Client: The target is an antitoxin Xre/MbcA/ParS-like toxin-binding domain-containing protein from Pseudoalteromonas, and the binder is an antibody Fv with a heavy and a light chain. Residues are numbered sequentially along each chain.
Target sequence: MSQEQDAWEKFLSLCQKGFISCTFSDELTEVCGGDANVASVVYYHNKDNALKWMRSKVPALKDKTPAFCARSDMPLLKTVLMSFPC
Starting design: VH: EVQLVESGGGLIQPGGSLRLSCVVSGFTVSESPISWIRQAPGKGLEWVSVILLRDITLYADSVKGRFTISRDSSQNTLYLQMNSLRAEDTAVYYCARRHYFSVAWGQGTLVTVSS VL: DIQMTQSPSPLSASVGDRVTITCQASQDINYHLNWYQQKPGKAPKLLIHDASSLQAGVPSRFSGSGSGTDFTFTISSLQPEDIATYYCQQSTLDGSTFGGGTKVEIK

Backbone model:
């Protein structure tokens, strides 16, 4: 298993714990292309703003929305979610 | 152990060009976002640029069109090409790696832009 | 670019004091704010990510709160080793901006 795969899974476990408290988890999961794991990461960083963020253009996604990328380029969305600029 | 080492700083005249290097070890240059951040002598921190996965690049407004961030995986090195340099670009330039919530910094390289 | 306004600067306090530093963003940055500590001659050290999450090994006297445009960093009981300049940093996926910094001194 690659170091990047292991790091993703460790991070995901943390996000899944927080996602239990999300009162709109079904809607967020749907906007994330049905991927509850991606939804949990979006929620970790955005909390109650997660749906709004999914609908906003993001320069790191080449000015596309996360919702568009969830339908058309999920690997790019996942990559950006791991990559928040320092 | 993660390490970042910047080099290529020096004295340059206004309008000149300079390329900074950041050699990384303990990780592959392409696997994490890496930023350039600068600090003018006696001043605060200023974010300059980042390269993300899939070579998505972002720049501060103050450097757009003049600076180019890039990387070379075969040499495990990050670059900052700086053109049309100005006195206000004088700073110590750091590279910094974001790996989830961890940030590792280099020691910096000094760029002085002066007549 | 998003502007980050940090206050106060500078700040003088006594050992044991509660120290509060604020940061205001020019637009909504969600929770995407970090706090850094920098001592002279050293690279900055990340203390808090995503507004309120402490980095491993950071003493519990440090805390952060806020979302949107208004953020607060607190040292509950200032120690001599906390003399440093503190920076907020917005770190959204559309770039990054640091605040101007707050130099904390012992009076």
């Amino acid at each position: 298993m690659s170091q990047e795969q292991d790091a993703w899974e460790k991070f995901l476990s943390l996000c899944q714990k927080g996602f239990i408290s999300c009162t709109f988890s079904d809607e967020l999961t749907e906007v994330c292309g049905g991927d509850a794991n991606v939804a949990s990461v979006v929620y970790y960083h955005n909390k109650d703003n997660a749906l709004k963020w999914m609908r906003s253009k993001v320069p790191a996604l080449k000015d596309k929305t996360p919702a568009f990328c969830a339908r058309s380029d999920m690997p790019l969305l996942k990559t950006v979610l791991m990559s928040f600029p320092c | 152990e993660v390490q970042l080492v910047e080099s290529g700083g020096g004295l340059i005249q206004p309008g000149g060009s300079l390329r900074l290097s950041c050699v990384v070890s303990g990780f592959t240059v392409s696997e994490s976002p890496i930023s350039w951040i600068r600090q003018a002598p006696g001043k605060g921190l200023e974010w300059v640029s980042v390269i993300l996965l899939r070579d998505i690049t972002l720049y501060a407004d103050s450097v757009k069109g003049r600076f180019t961030i890039s990387r070379d995986s075969s040499q495990n090195t990050l670059y900052l090409q700086m053109n049309s340099l100005r006195a206000e670009d004088t700073a110590v330039y750091y590279c910094a790696r974001r790996h989830y919530f961890s940030v590792a910094w280099g020691q910096g390289t000094l760029v002085t832009v002066s007549s | 670019d998003i502007q980050m306004t940090q206050s106060p600067s500078p700040l003088s306090a006594s050992v044991g004091d509660r120290v509060t530093i604020t940061c205001q963003a020019s637009q909504d940055i969600n929770y995407h704010l970090n706090w850094y500590q920098q001592k002279p001659g050293k690279a900055p050290k990340l203390l808090i990510h995503d507004a309120s999450s402490l980095q491993a090994g950071v003493p519990s006297r440090f805390s952060g709160s806020g979302s949107g445009t208004d953020f607060t960093f607190t040292i509950s009981s200032l120690q001599p080793e906390d003399i440093a300049t503190y920076y907020c940093q917005q770190s959204t996926l559309d770039g990054s901006t640091f605040g101007g910094g707050t130099k904390v001194e012992i009076k």
How does that first template sit?

Consultant: In the modelled pose, heavy Tyr100 and Phe101 lie on a greasy helical face of the target, around Ala7, Trp8, Phe11 and Leu14. Light Leu93 fills a pocket lined by target Trp53, Val58, Val80 and Phe84. Heavy Ile56 rests on target Ala60, and heavy Arg98 reaches the chain end at Pro85 and Cys86. Around the rim, light Asp28, Asn30, Tyr31, His32 and Asp50 make polar contacts with target residues 45 to 52, while heavy Arg54 pairs with target Asp73. All of this is computed: a structure prediction model supplies the poses and its view of the interface decides each outcome, with no assay behind either.

Client: Heavy Ser35 lies near target Cys86. Is heavy serine 35 to tyrosine predicted to leave binding unchanged?

Consultant: Yes, roughly unchanged by the prediction, so the template stays. Ser35 only grazes target Cys86, and Tyr35 finds no steady contact either. The pose shifts: heavy Leu52 gains target Phe84, while light His32 loses it. Such gains and losses may cancel out.

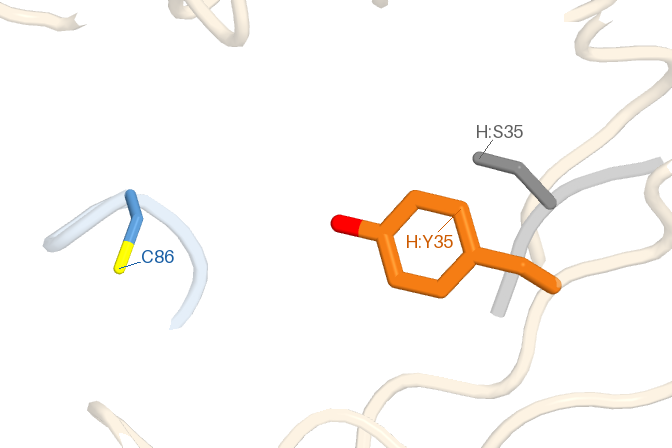
Heavy serine 35 to tyrosine near target Cys86, with the old side chain gray, the new one orange and the target blue. Each close-up shows one of several predicted models, with close polar atoms joined by dashes; the text goes by what most predictions agree on, which may be fewer bonds.

Client: Is the light histidine 32 to tyrosine candidate expected to bind the target less well than the template?

Consultant: No, about equally well in the prediction, and the template stands. His32 hydrogen-bonds to target Asn46 and the backbone of His45, and rests on Phe84. Tyr32 keeps only packing, against target His45. Its larger aromatic surface may make up for the lost hydrogen bonds.

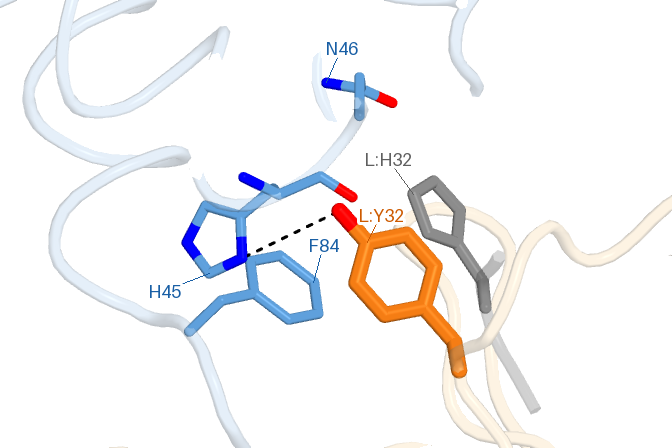
Light histidine 32 to tyrosine, with target His45, Asn46 and Phe84.

Client: Would the light tyrosine 31 to alanine candidate be predicted to bind weaker than the template, or stronger?

Consultant: Probably neither; the two are computed as roughly equal, and the swap is not kept. Tyr31 packs on target Asn46 and Lys47 and hydrogen-bonds to Asp48. Ala31 is too small to replace any of that, yet little changes, which suggests that these rim contacts contribute little.

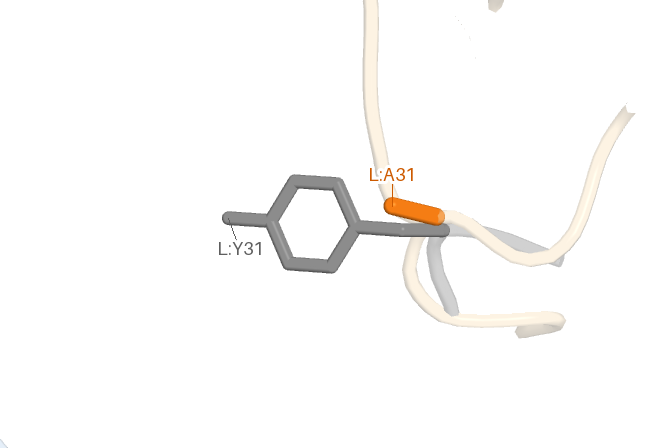
Light tyrosine 31 to alanine, the old binder laid onto the new pose, with no target residue close enough to be drawn.

Client: Next, a pair: heavy valine 50 to arginine with light tyrosine 31 to aspartate. Is binding predicted to stay unchanged?

Consultant: Yes, about unchanged as modelled, and the template remains. Heavy Arg50 now packs on target Pro85, where Val50 had no steady contact. Light Asp31 forms a salt bridge with target Lys47, opposite charges meeting, in place of the tyrosine's contacts. Elsewhere, light His32 loses target Phe84, which may offset the gains.

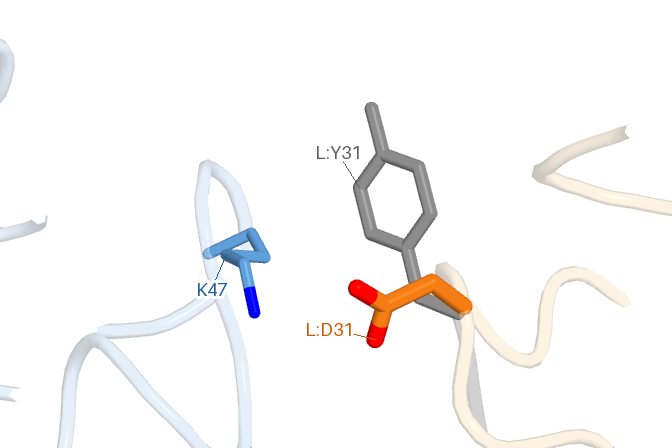
Light tyrosine 31 to aspartate beside target Lys47, the old binder laid onto the new pose.

Client: Light leucine 93 to methionine comes with light serine 96 to methionine. Is this candidate predicted to bind less well than the template?

Consultant: No, just about as well by the prediction, so neither swap is carried forward. Met93 still sits among target Trp53, Val80 and Phe84, and adds His45 and Leu81. Met96 packs on target Cys86, which Ser96 hardly reached. Meanwhile heavy Arg54 loses its salt bridge with target Asp73, a possible counterweight.

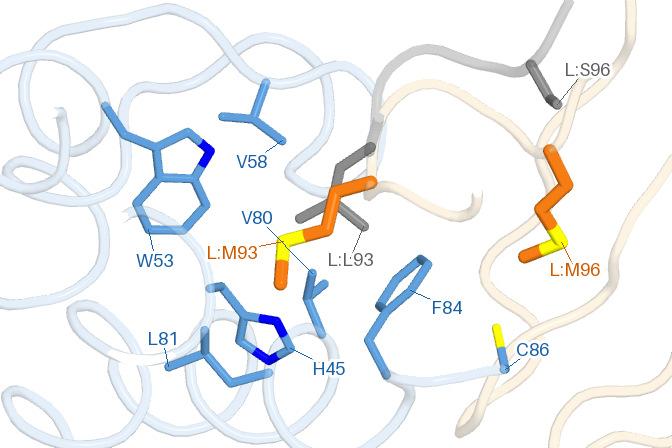
Light leucine 93 to methionine and light serine 96 to methionine, with target His45, Trp53, Val58, Val80, Leu81, Phe84 and Cys86.

Client: Would heavy arginine 97 to proline, together with light serine 96 to glycine, be predicted to bind weaker or stronger?

Consultant: Weaker, most likely, so the template holds. The contacts don't explain it: Arg97 had no steady target contact, Ser96 had only a slight one, and the model cannot place either replacement reliably. Proline's rigidity may disturb the heavy loop, but the two swaps can't be separated.

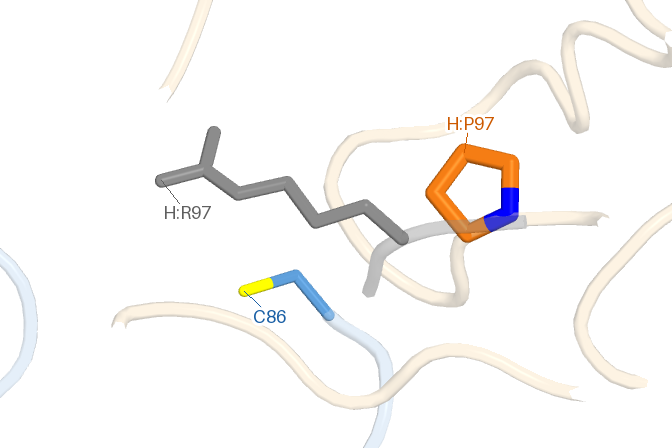
Heavy arginine 97 to proline near target Cys86.

Client: Heavy Arg54 carries the charge facing target Asp73. Is heavy arginine 54 to glutamine predicted to leave binding unchanged?

Consultant: Yes, near enough unchanged in the model, and the template stays. Arg54 pairs with target Asp73 and packs on Leu76; Gln54 gives up both and packs on target Thr79. The salt bridge therefore looks dispensable, perhaps because the new contact compensates.

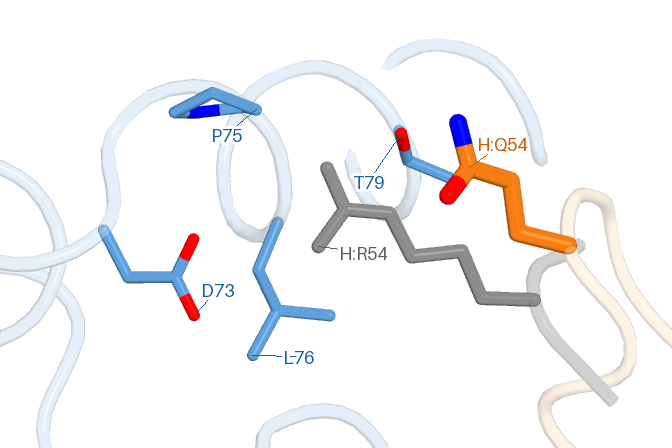
Heavy arginine 54 to glutamine, with target Asp73, Pro75, Leu76 and Thr79.

Client: Heavy serine 35 to leucine is paired with light leucine 93 to phenylalanine. Is this candidate predicted to bind less well than the template?

Consultant: No, it is predicted to bind better, and both swaps enter the template. Light Phe93 keeps the leucine's side-chain contacts and adds target His45 and Leu81; a broad aromatic ring plausibly suits this greasy pocket. Heavy Leu35 still only brushes target Cys86. The pair was tested together, so the credit stays shared.

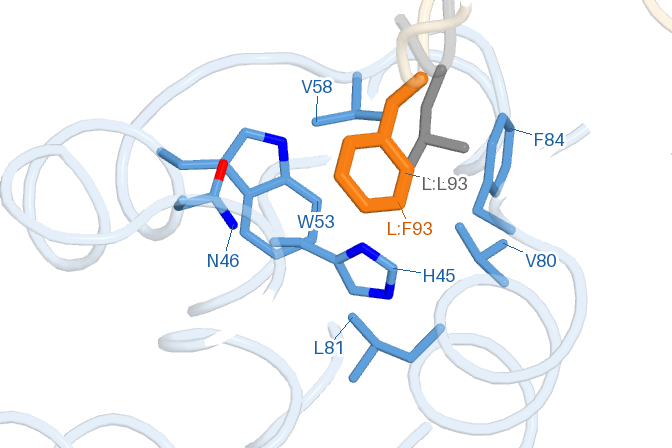
Light leucine 93 to phenylalanine, with target His45, Asn46, Trp53, Val58, Val80, Leu81 and Phe84.

Client: On that new template, would light tyrosine 31 to methionine be predicted weaker or stronger?

Consultant: Probably neither; the model has them roughly equal, and Tyr31 stays. It currently hydrogen-bonds to the backbone of target Tyr44 and packs on Lys47. Met31 packs on both residues without the hydrogen bond. Flexible greasy contact may be a fair substitute here.

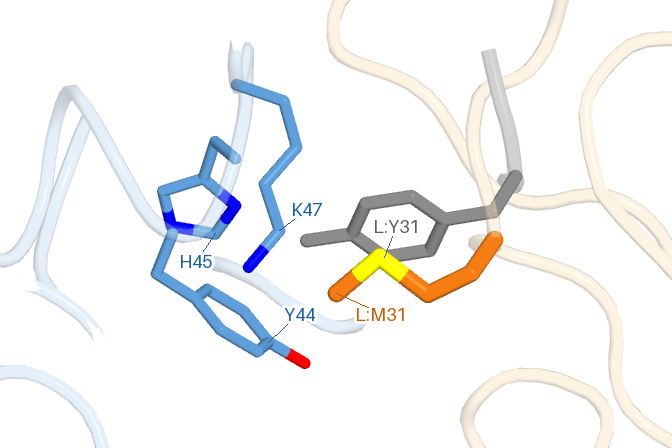
Light tyrosine 31 to methionine, with target Tyr44, His45 and Lys47.

Client: Now heavy proline 33 to asparagine with heavy leucine 52 to phenylalanine. Is binding predicted to stay unchanged?

Consultant: No, predicted binding goes down, and the template is kept. Asn33 gains hydrogen bonds to target Ser83 but loses packing on Cys86. Phe52 keeps Ser83 and trades target Phe84 for Cys86. Perhaps the polar asparagine suits this spot less than proline, though the pair leaves the blame open.

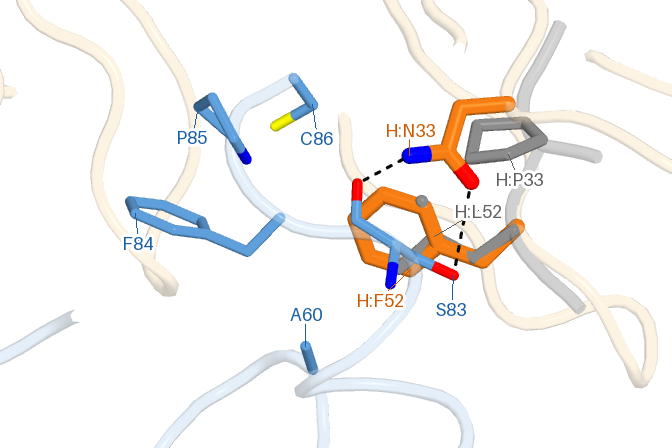
Heavy proline 33 to asparagine and heavy leucine 52 to phenylalanine, with target Ala60, Ser83, Phe84, Pro85 and Cys86.

Client: Light aspartate 28 to serine comes with light phenylalanine 93 to serine. Is this candidate predicted to bind less well than the template?

Consultant: Yes, less well by the prediction, so neither is adopted. Position 28 only grazes target Asn49 before and after. Ser93 keeps target Phe84 and hydrogen-bonds to Trp53, but leaves His45, Val58, Val80 and Leu81. A small polar side chain probably fills this greasy pocket poorly.

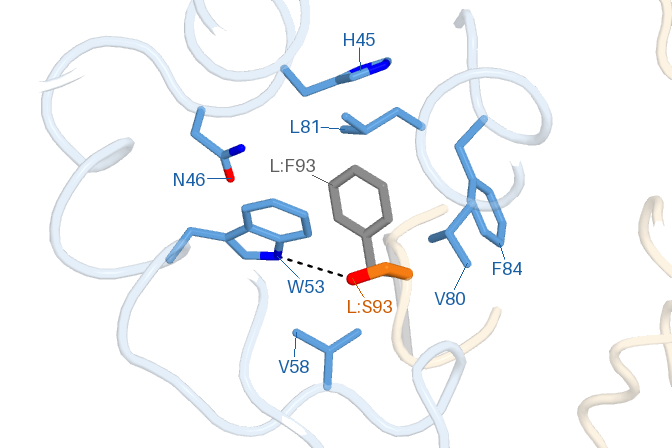
Light phenylalanine 93 to serine, with target His45, Asn46, Trp53, Val58, Val80, Leu81 and Phe84.

Client: Would heavy leucine 52 to tyrosine with heavy phenylalanine 101 to tyrosine be predicted weaker or stronger?

Consultant: Far weaker, most likely, and the template stands. Leu52 packs on target Ser83 and Phe84, and Phe101 on Phe11 and Pro85. Neither tyrosine is placed with any confidence, so the contacts cannot say why. Both swaps add a polar hydroxyl at a greasy contact, which may be part of it.

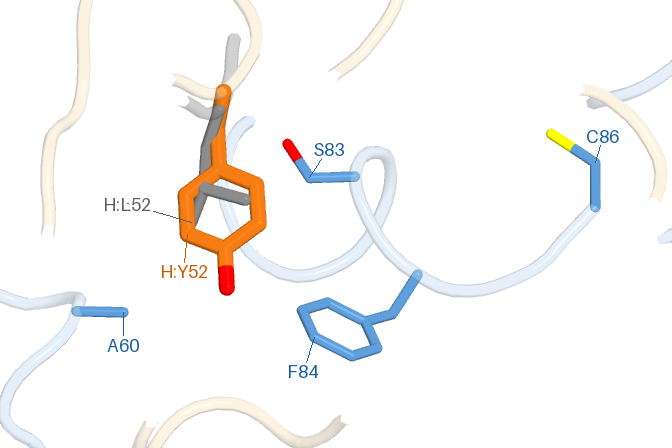
Heavy leucine 52 to tyrosine, with target Ala60, Ser83, Phe84 and Cys86.

Client: Heavy isoleucine 56 to valine is joined by heavy leucine 58 to glutamate. Is binding predicted to hold steady?

Consultant: No, predicted binding drops sharply, so the template is unchanged. Val56 still packs on target Ala60, adding Pro59 but losing Leu76. Glu58 abandons the leucine's packing on target Pro59 and Ala60. A charged side chain likely sits badly against that greasy patch, though the valine can't be cleared.

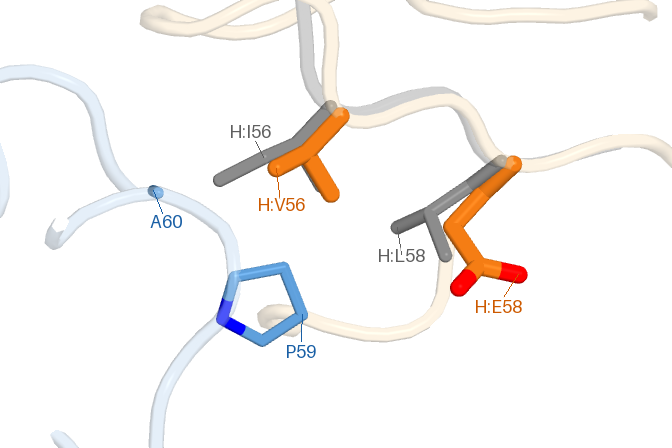
Heavy isoleucine 56 to valine and heavy leucine 58 to glutamate, with target Pro59 and Ala60, the old binder laid onto the new pose.

Client: Light phenylalanine 93 to serine returns, this time with light aspartate 94 to methionine. Is the candidate predicted to bind less well than the template?

Consultant: Yes, less well as computed, and neither swap is kept. Met94 packs on target Pro59 just as Asp94 does. Ser93 again gives up most of the pocket, holding only target Trp53 and Phe84. Lost greasy contact is the likelier reason, although the swaps came together.

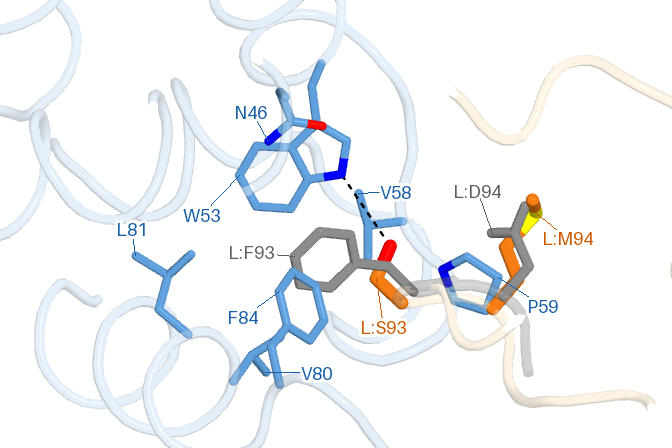
Light phenylalanine 93 to serine and light aspartate 94 to methionine, with target Asn46, Trp53, Val58, Pro59, Val80, Leu81 and Phe84.

Client: Heavy Glu31 sits close to target Glu4. Would heavy glutamate 31 to serine, with light threonine 92 to serine, be predicted weaker or stronger?

Consultant: Far stronger, most likely, and both swaps join the template. Ser31 replaces a like-charge clash with a hydrogen bond to target Glu4, so relief from repulsion is a plausible reason. Light Ser92 merely grazes target Pro85 and Cys86, as Thr92 did Phe84. Its share in the gain remains unknown.

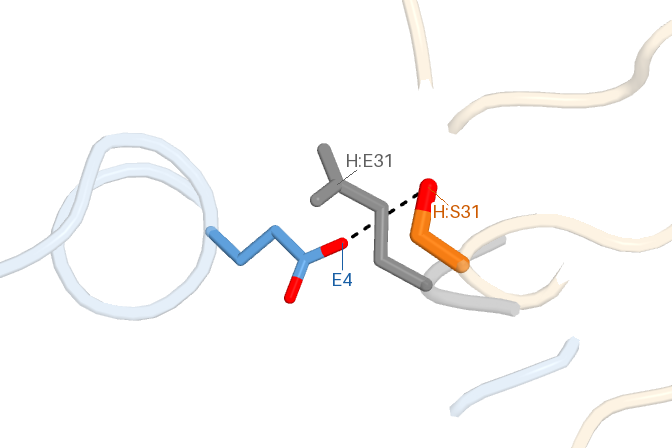
Heavy glutamate 31 to serine beside target Glu4.

Client: Heavy leucine 35 to phenylalanine is paired with light aspartate 50 to asparagine. Is binding predicted to stay unchanged?

Consultant: No, predicted binding falls steeply, and the template keeps Leu35 and Asp50. Phe35 loses the leucine's packing on target Cys86, perhaps because the ring is too bulky there. Asn50 still hydrogen-bonds to target Tyr44, now at its backbone. The two effects can't be told apart.

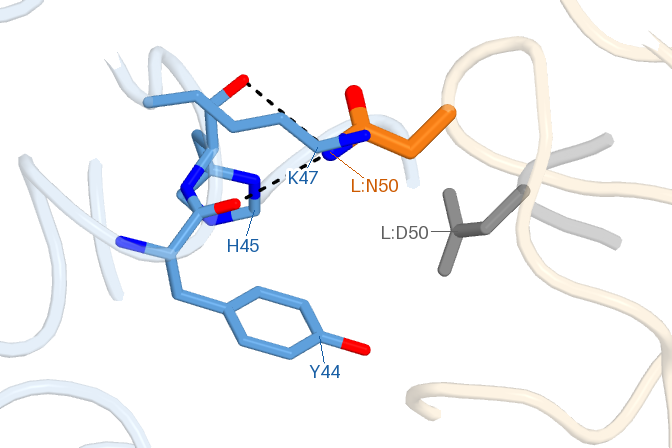
Light aspartate 50 to asparagine, with target Tyr44, His45 and Lys47.

Client: Is the light histidine 32 to asparagine candidate predicted to bind less well than the template?

Consultant: No, it is predicted to bind better, and Asn32 is carried forward. It keeps the hydrogen bond to the backbone of target His45 but drops the histidine's packing on that residue. The contacts alone don't explain a gain; a smaller polar side chain may simply fit more easily.

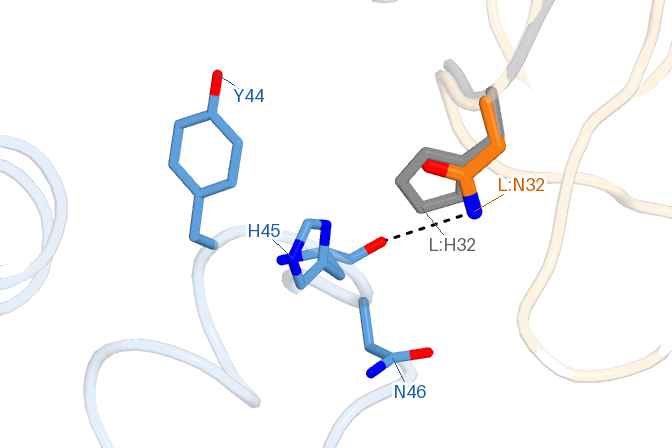
Light histidine 32 to asparagine, with target Tyr44, His45 and Asn46.

Client: Which candidate is best overall?

Consultant: This latest template, which is predicted to bind far better than the starting design. It carries heavy Ser31 and Leu35, and light Asn32, Ser92 and Phe93.
Final design: VH: EVQLVESGGGLIQPGGSLRLSCVVSGFTVSSSPILWIRQAPGKGLEWVSVILLRDITLYADSVKGRFTISRDSSQNTLYLQMNSLRAEDTAVYYCARRHYFSVAWGQGTLVTVSS VL: DIQMTQSPSPLSASVGDRVTITCQASQDINYNLNWYQQKPGKAPKLLIHDASSLQAGVPSRFSGSGSGTDFTFTISSLQPEDIATYYCQQSSFDGSTFGGGTKVEIK

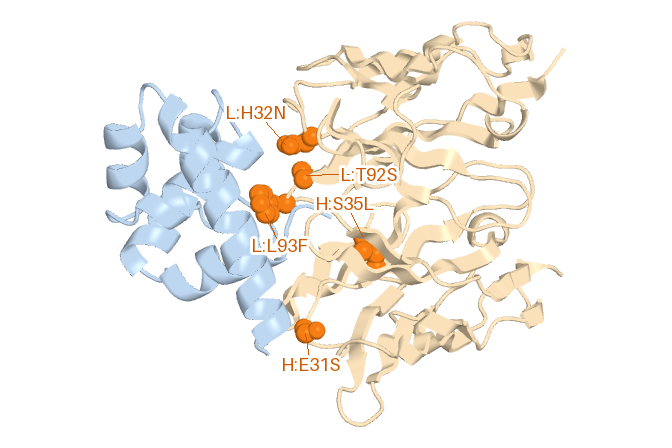
The whole final complex, target pale blue and binder pale orange, with the side chains that differ from the start as orange spheres.

Client: What does this target want from a binder?

Consultant: The predictions favor greasy side chains at the core and modest polar ones at the rim. Light 93 wants a large hydrophobic residue for the pocket around target Trp53, Val80 and Phe84. Phenylalanine arrives with a gain, methionine roughly ties with leucine, and serine appears in two losing pairs.

Heavy Leu52, Ile56 and Leu58 cover target Ser83, Pro59 and Ala60, and heavy Tyr100 and Phe101 cover the face around target Trp8 and Phe11. Hydrophobic or aromatic character seems right for these positions. Glutamate at heavy 58 and tyrosines at heavy 52 and 101 all occur in steeply losing pairs, so they are best avoided, even if no single swap is proven at fault. Heavy 35 seems to prefer leucine to phenylalanine, with the same caveat.

Near target Glu4, avoid negative charge: serine at heavy 31 comes with the largest gain, though light Ser92 shares it. At light 32, a small polar asparagine that reaches the backbone of target His45 is favored, and that swap was tested alone. Light 31 and heavy 54 tolerate change, so they are poor places to look for large gains. Proline at heavy 97 is a risk, again seen only in a pair.